A tyrosine in a loop of the target, a LytTR family transcriptional regulator, offers a binder its broad aromatic ring. Around it lie strands bearing a methionine, a proline and arginines, and a short polar stretch that runs into a helix.

Target sequence: MDRRSRRHHKESHFAVITRGGTEKIELDDILYFESEGRKVHVHTKERKISFNGSMQKVREMLDGRFCCCHGSYEVNLTKVIRLADYMVEVEGGRRLPVSQRRRAEIKGRYQAYLRENFPCNLGDDIV

Starting design, a 74-residue minibinder: QNRMSLREFYRFIKLDLRESVSEGDARSLEELKERIRRDFAYYFENHPAGENEEEFEEYKQRLMVFAERLMRER

This is the structural model for those sequences.
């Protein structure tokens, strides 16, 4: 078997290491990442955890649950409740921008996620 | 009923324009202005009430000025 299911492994946590200490944050609790200057903010339902870093490096550590919706934002698709052409809404009602250049990709990935995980009317040819 | 307010829409278009300029994707001011016109036409078409035309044009004009500033300062 040439693909040993490594692509099916999901990391369970994202580790934040600062001078003030270390936190492990469950990836499934993360709604989105936000970059602001030289900082990255991890947004969960309850909290915002911030560290010095780059969104590029963060994205290299994430899996297919996460999608770039804007250069400053990385959203957890499993936490999205609504997607429109110009915005994505996550659990809790927070809305994030969707860049024009990224609209097609996030729409396709979110629709694929929905089709794989929920009953839905997202159709292919039926007959 | 879950549609964005005009203020939210304006904010998100600003973020899109800023990203385009900072990443080098904006080729000209006229390209940015055409994107603003298209995005606002899209928003207007999906807006259930047209009673805010003055506010709509004000926000659109603010984005045009913002795009001019972005291109001048890039």
């Amino acid at each position: 078997m040439d693909r040993r299911s490594r692509r099916h492994h999901k990391e369970s946590h994202f580790a934040v290491i600062t001078r003030g200490g270390t936190e492990k944050i469950e990836l499934d609790d993360i709604l989105y990442f936000e970059s602001e200057g030289r900082k990255v903010h991890v947004h969960t339902k309850e909290r915002k955890i911030s560290f010095n870093g780059s969104m590029q490096k963060v994205r290299e550590m994430l899996d297919g649950r996460f999608c770039c919706c804007h250069g400053s934002y990385e959203v957890n698709l499993t936490k999205v409740i609504r997607l429109a052409d110009y915005m994505v809404e996550v659990e809790g009602g927070r809305r994030l921008p969707v860049s024009q250049r990224r609209r097609a990709e996030i729409k396709g990935r979110y629709q694929a996620y929905l089709r794989e995980n929920f009953p839905c009317n997202l159709g292919d040819d039926i007959v | 009923q879950n549609r964005m307010s005009l203020r939210e829409f304006y904010r998100f278009i600003k973020l899109d324009l800023r990203e385009s300029v900072s990443e080098g994707d904006a080729r000209s001011l006229e390209e940015l202005k055409e994107r603003i016109r298209r995005d606002f036409a899209y928003y207007f078409e999906n807006h259930p009430a047209g009673e805010n035309e003055e506010e709509f044009e004000e926000y659109k004009q603010r984005l045009m000025v913002f795009a001019e500033r972005l291109m001048r300062e890039r």

All structures and binding changes described here are computational predictions, not experimental observations.

That tyrosine is the target's Tyr86. The binder meets the site with its N-terminal loop and first two helices. Each step mutates the current lead, initially the starting design, and is compared with it. Mutated residues always belong to the binder, and the partners they touch to the target.

The first step changes Arg7 to Glu, Asp39 to Gln and Tyr42 to Trp. Arg7 has no lasting contact, Asp39 grazes Arg103, and Tyr42 hydrogen-bonds to Asp85 and rests on Tyr86. The variant scores above the starting design and becomes the current lead. Trp42 keeps both contacts and also packs against Asp85, Gln39 settles on Tyr86, and Glu7 finds no partner. Fuller coverage of this loop may help, although no single mutation can be credited.

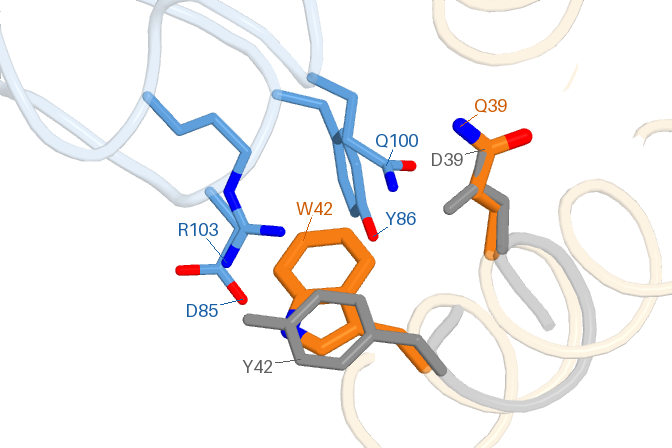
Tyr42 to Trp and Asp39 to Gln near Asp85 and Tyr86, with old side chains gray, new ones orange and target residues blue. Dashes in these pictures mark polar contacts in a single prediction; some don't hold up in repeat predictions, and the text doesn't count them.

Next, His47, a loop residue with no stable partner, is mutated to Glu. This scores above the current lead and is kept. Glu47 forms a salt bridge with Arg82, so the gain probably comes from pairing a carboxylate with a positive charge at the edge of the site.

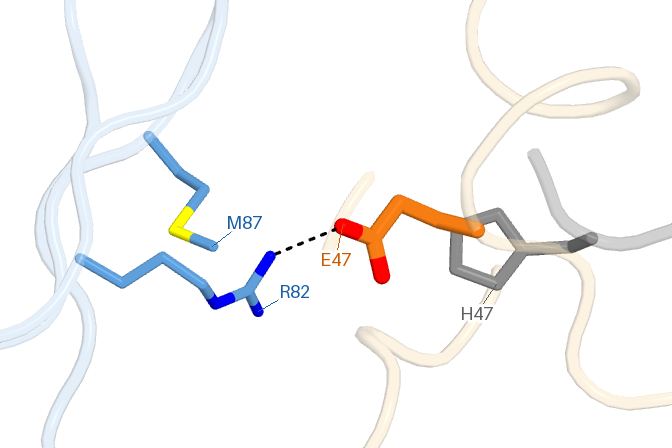
His47 to Glu near the target's Arg82 and Met87, with the old binder overlaid on the new pose.

Phe40 to Ala removes a ring from helix 2 that makes no sustained target contact. The result is about level with the current lead, which stays. Ala40 is also out of contact, and the ring appears to matter little to predicted binding.

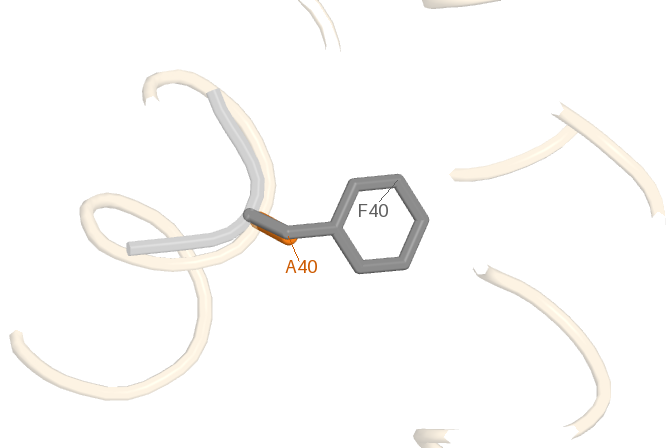
Phe40 to Ala, with no target residue close enough to draw.

The following step pairs Asp16 to Asn with Arg35 to Leu. Asp16 lies against Ser99 and hydrogen-bonds to the backbone of Gln100, while Arg35 packs on Gln100. The pair scores above the current lead, and both are carried forward. Asn16 stays on Ser99 and bonds to the backbone of Val98; Leu35 still covers Gln100. Neutral groups may be easier to bury here than charges, and an amide can donate a hydrogen bond as well as accept one.

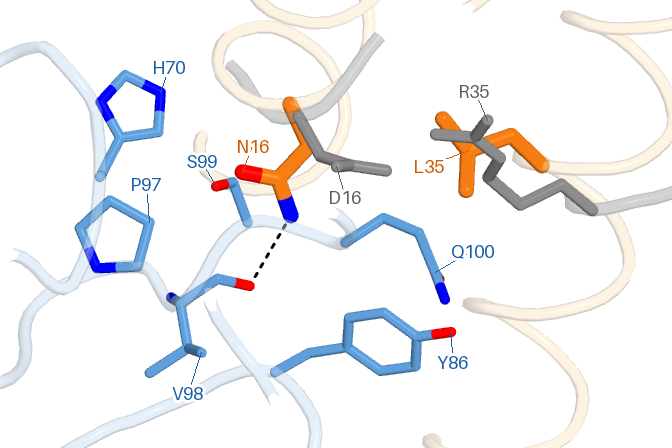
Asp16 to Asn and Arg35 to Leu beside the target's Val98, Ser99 and Gln100.

Leu35, resting on Gln100, is then changed to Thr. The variant scores below the current lead and is dropped. Thr35 loses the contact, suggesting that a short side chain cannot span the gap from helix 2.

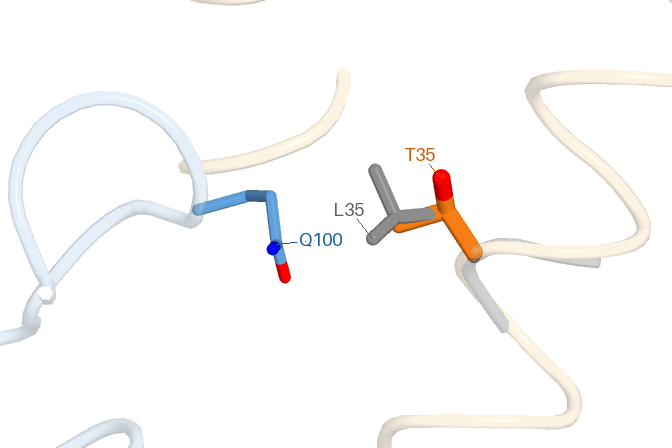
Leu35 to Thr beside the target's Gln100.

Three mutations come together in Glu19 to Asp, Leu35 to Val and Arg38 to Lys. Glu19 hydrogen-bonds to Ser99 and the Gly71 backbone and forms a salt bridge with Arg102; Leu35 packs on Gln100, and Arg38 hydrogen-bonds to it. The combination scores far below the current lead. Asp19 preserves all those polar links, but Val35 falls out of contact and Lys38 only brushes Tyr86. Releasing Gln100 may contribute, as may fitting a shorter acid into the same network.

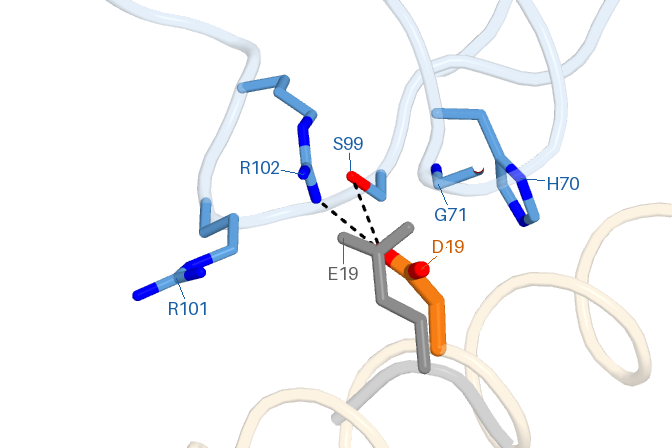
Glu19 to Asp among the target's His70, Gly71, Ser99 and Arg102.

Another step makes Asn2 to Gln, Glu23 to Tyr and Arg38 to Met. The backbone of Asn2 bonds to Arg95, Glu23 packs and pairs its charge with Arg101, and Arg38 bonds to Gln100. The score hardly moves, and the current lead stands. Gln2 keeps the backbone bond, Tyr23 lies on Arg101 and hydrogen-bonds to Arg102, and Met38 only skims the target. The lost salt bridge and Gln100 bond seem dispensable, or are compensated.

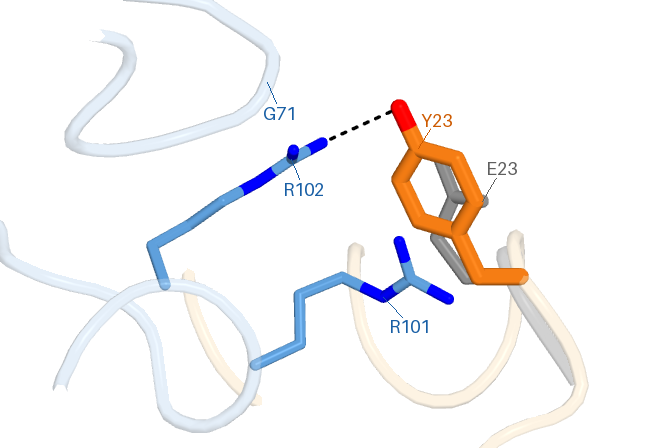
Glu23 to Tyr near the target's Arg101 and Arg102.

Met4 to Phe is combined with Glu19 to Ile. Met4 packs against Met87 and Arg95, and Glu19 links Gly71, Ser99 and Arg102. This variant scores far below the current lead. No reliable binding pose emerges, so its contacts cannot be read. Isoleucine cannot supply glutamate's polar bonds, and a rigid ring may fit poorly in place of flexible methionine.

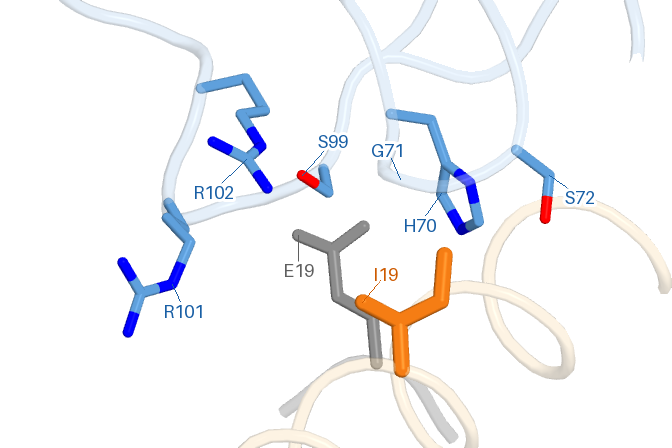
Glu19 to Ile near the target's Gly71, Ser99 and Arg102, with the variant overlaid on the earlier pose.

The next mutations are Glu8 to His, Phe12 to Trp, Glu23 to Arg and Leu35 to Ile. Glu8 and Glu23 form salt bridges with Arg95 and Arg101, Leu35 touches Gln100, and Phe12 nestles among Met87, Arg95, Leu96 and Pro97. Together they score far below the current lead, and the placement of the binder is uncertain. Removing two acids beside arginines, adding a positive charge and enlarging a well-surrounded ring are all plausible causes.

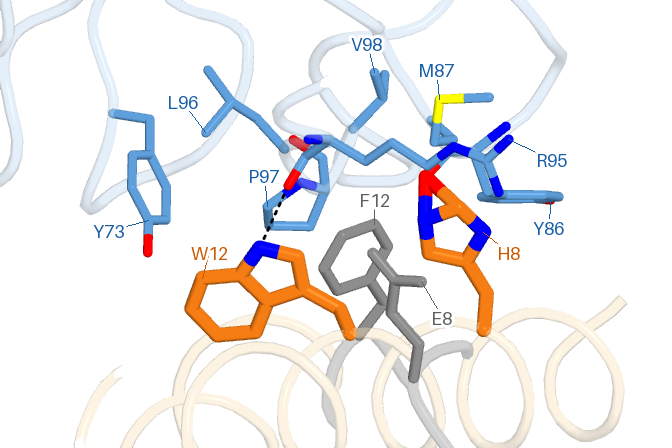
Phe12 to Trp and Glu8 to His near the target's Met87, Arg95, Leu96 and Pro97.

Glu8 to Trp and Trp42 to Asn alter the partner of Arg95 and the ring covering Ala84, Asp85 and Tyr86. The design scores far below the current lead, with no trustworthy pose. Tryptophan offers Arg95 no countercharge, and asparagine has much less surface than an indole; either loss could be responsible.

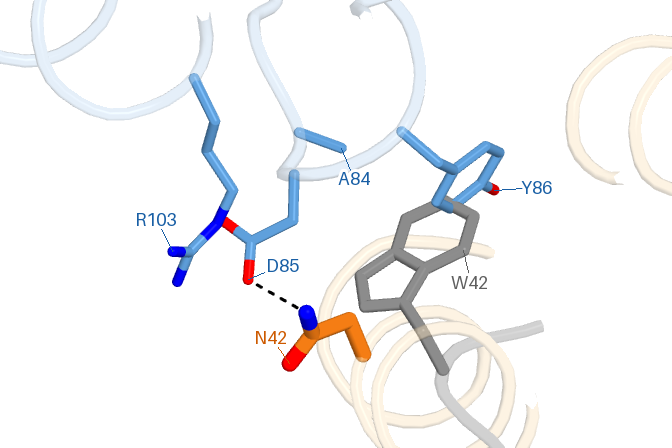
Trp42 to Asn beside the target's Ala84, Asp85 and Tyr86.

Arg3 to Phe is then tried with two reversions, Asn16 to Asp and Trp42 to Tyr. Arg3 grazes Arg95, Asn16 contacts Val98 and Ser99, and Trp42 spans Ala84 to Tyr86. The outcome is a score far below the current lead. Phe3 packs on Arg82, whose salt bridge with the binder's Glu47 disappears. Asp16 bonds to the Gln100 backbone again, and Tyr42 lies on Asp85 and Arg103, leaving Tyr86. The binder's Leu35 and Gln39 also lose their packing, so a loosened helix 2 may be the cost.

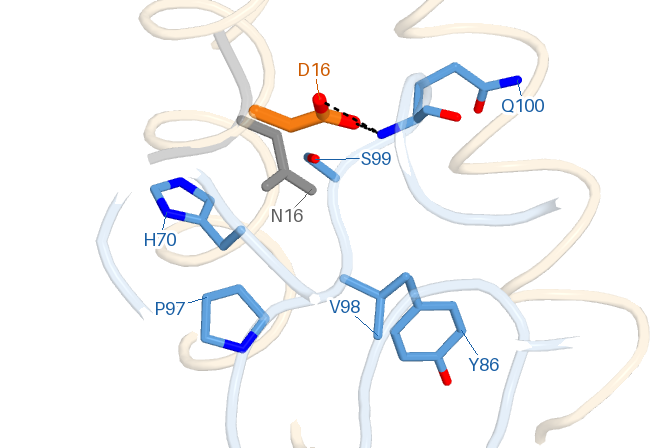
Asn16 to Asp near the target's Val98, Ser99 and Gln100.

Ser5 to Arg changes a loop residue with no regular target partner. It scores below the current lead and is set aside. Arg5 has no partner either, and although the binder's Leu15 slips off Pro97, the contacts give no clear explanation.

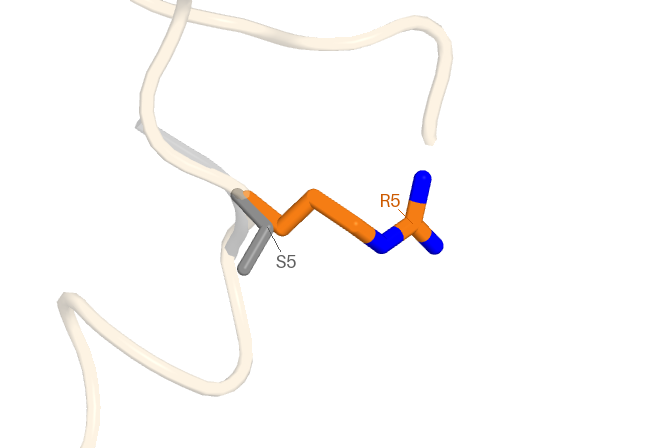
Ser5 to Arg, with no target residue near enough to show.

Met4 to Tyr, Phe9 to Leu and Glu19 to Asp follow. Met4 lies on Met87 and Arg95, Phe9 on Tyr86, and Glu19 between Gly71, Ser99 and Arg102. The three score far below the current lead. Tyr4 retains only Met87, Leu9 loses Tyr86, and Asp19 keeps its hydrogen bonds but not the salt bridge. Small losses across the interface probably add up.

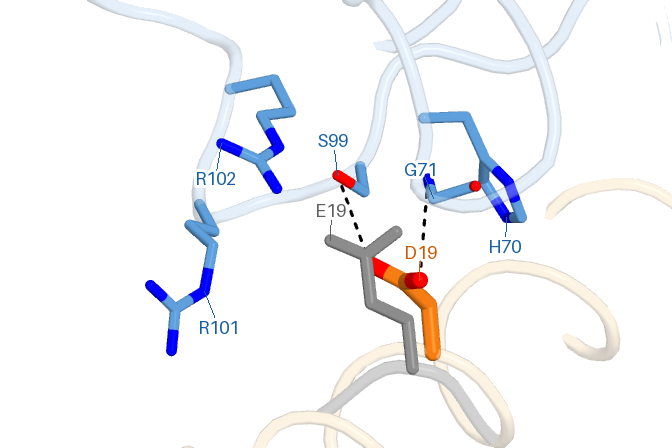
Glu19 to Asp near the target's Gly71, Ser99 and Arg102.

A further step brings Arg3 to Phe, Glu8 to Asp, Phe12 to Ile and Glu23 to Gln. Arg3 skims Arg95, Glu8 and Glu23 pair with Arg95 and Arg101, and Phe12 covers Met87 and Arg95 through Pro97. The variant lands far below the current lead. Phe3 gains packing on Arg82 and Met87, and Asp8 keeps its salt bridge, but Ile12 reaches only Leu96 and Pro97, and Gln23 scarcely meets Arg101. The binder's Phe9, Leu15 and Asn16 lose packing too, suggesting that helix 1 sits less snugly.

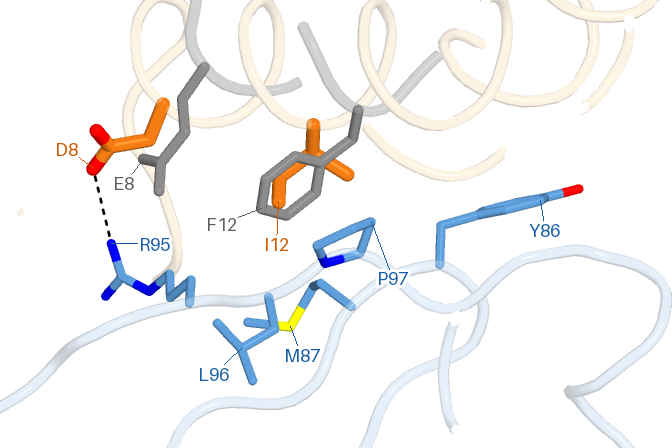
Phe12 to Ile and Glu8 to Asp near the target's Met87, Arg95, Leu96 and Pro97.

Met4 to Ala trims the side chain lying on Met87 and Arg95, while Val65 to Glu alters a helix 3 position away from the target. The pair scores far below the current lead. Neither new residue holds a contact, and the binder's Asn2 and Leu15 lose their bonds to Arg95 and His70. Methionine may anchor the N-terminal loop, though Glu65 could also disturb the binder's fold.

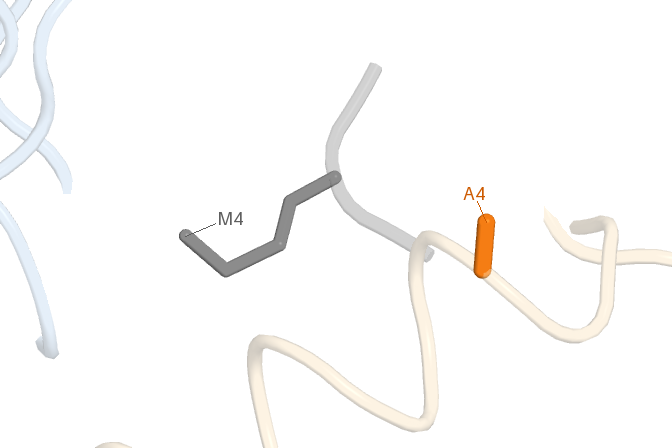
Met4 to Ala, with the old binder overlaid on the new pose and no target residue close enough to draw.

Next come Ser5 to Arg, Arg38 to Lys, Glu51 to Ala and Glu53 to Pro. Only Arg38 has a steady contact, its hydrogen bond to Gln100. This set scores above the current lead, and all four are adopted. Lys38 just brushes Tyr86 and the others stay out of contact, so the interface does not account for the gain, especially as Arg5 alone lowers the score. Proline near the start of helix 3 might steady the fold.

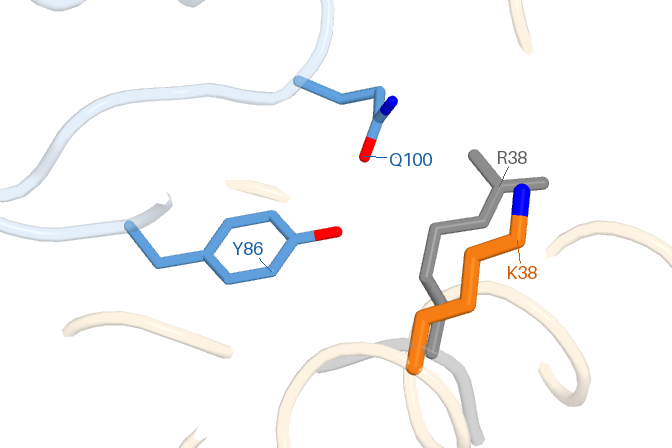
Arg38 to Lys near the target's Tyr86 and Gln100.

Ser22 to Arg and Gln61 to Arg change helical positions that lack lasting target contacts. The variant scores about the same as the current lead and is not kept. Neither arginine finds a partner, consistent with tolerant positions outside the interface.

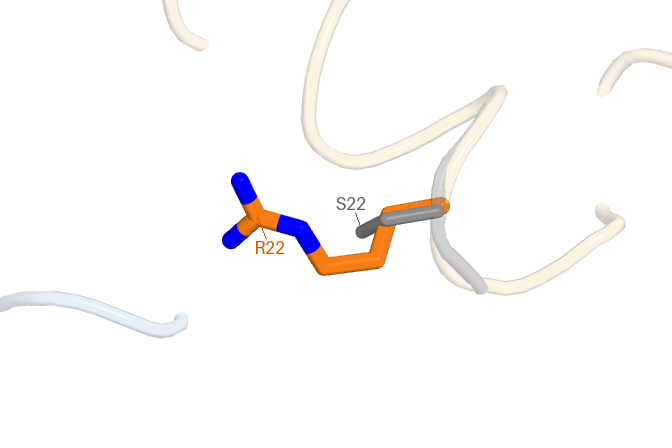
Ser22 to Arg, with no target residue within drawing range.

Glu8 to Asp and Glu19 to Arg modify the acid paired with Arg95 and the one linking Gly71, Ser99 and Arg102. The result scores far below the current lead and yields no dependable pose. Since Asp8 keeps its salt bridge in an earlier variant, the likelier cause is Arg19, which would put a positive charge beside the target's Arg102.

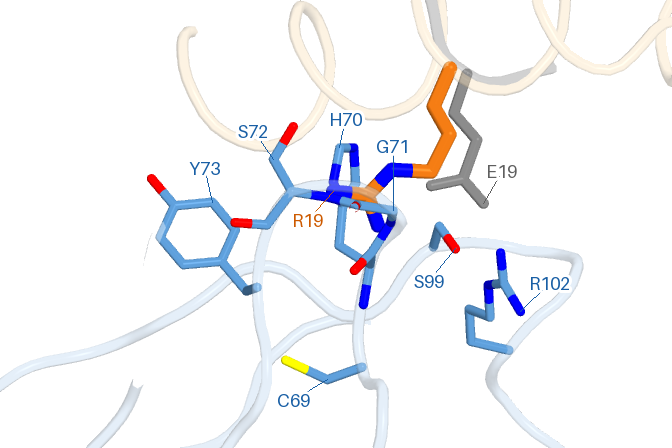
Glu19 to Arg near the target's His70, Gly71, Ser99 and Arg102, with the variant overlaid on the earlier pose.

The best design overall carries Ser5 to Arg, Arg7 to Glu, Asp16 to Asn, Arg35 to Leu, Arg38 to Lys, Asp39 to Gln, Tyr42 to Trp, His47 to Glu, Glu51 to Ala and Glu53 to Pro. It scores far above the starting design, with a confidently predicted interface.

Final design: QNRMRLEEFYRFIKLNLRESVSEGDARSLEELKELIRKQFAWYFENEPAGANPEEFEEYKQRLMVFAERLMRER

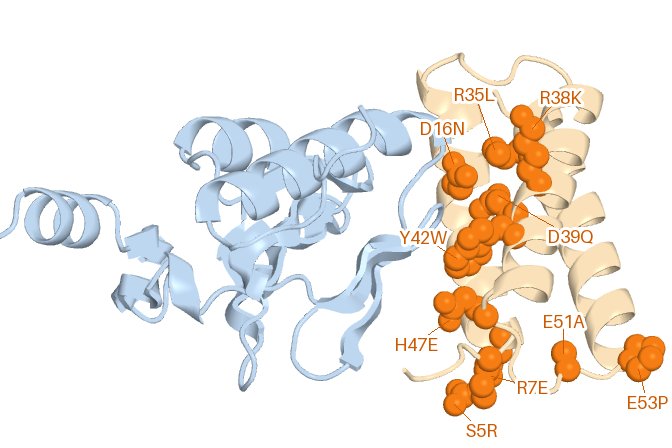
The final complex, with the target pale blue, the binder pale orange and side chains that differ from the start as orange spheres.

Against this target, the predictions favor close packing ringed by acids. The binder's Met4 and Phe12 cover the strand surface around Met87 and Arg95, and Leu15 rests on His70 and Pro97. Phe9, Gln39 and Trp42 surround the target's Tyr86. Neutral Asn16 suits the backbone around Ser99, and position 35 needs enough reach to meet Gln100, as leucine does.

The binder's Glu8, Glu19, Asp25 and Glu47 pair with the target's Arg95, Arg102, Arg101 and Arg82, respectively. Glu47 has the most direct support, because it is tested alone. Every variant replacing Met4, Glu8, Phe12 or Glu19 scores far lower, though always alongside other mutations. The predictions therefore argue against resizing the central packing residues, shortening position 35, shortening or removing Glu19's acidic side chain, and facing the target's arginines with positive charge.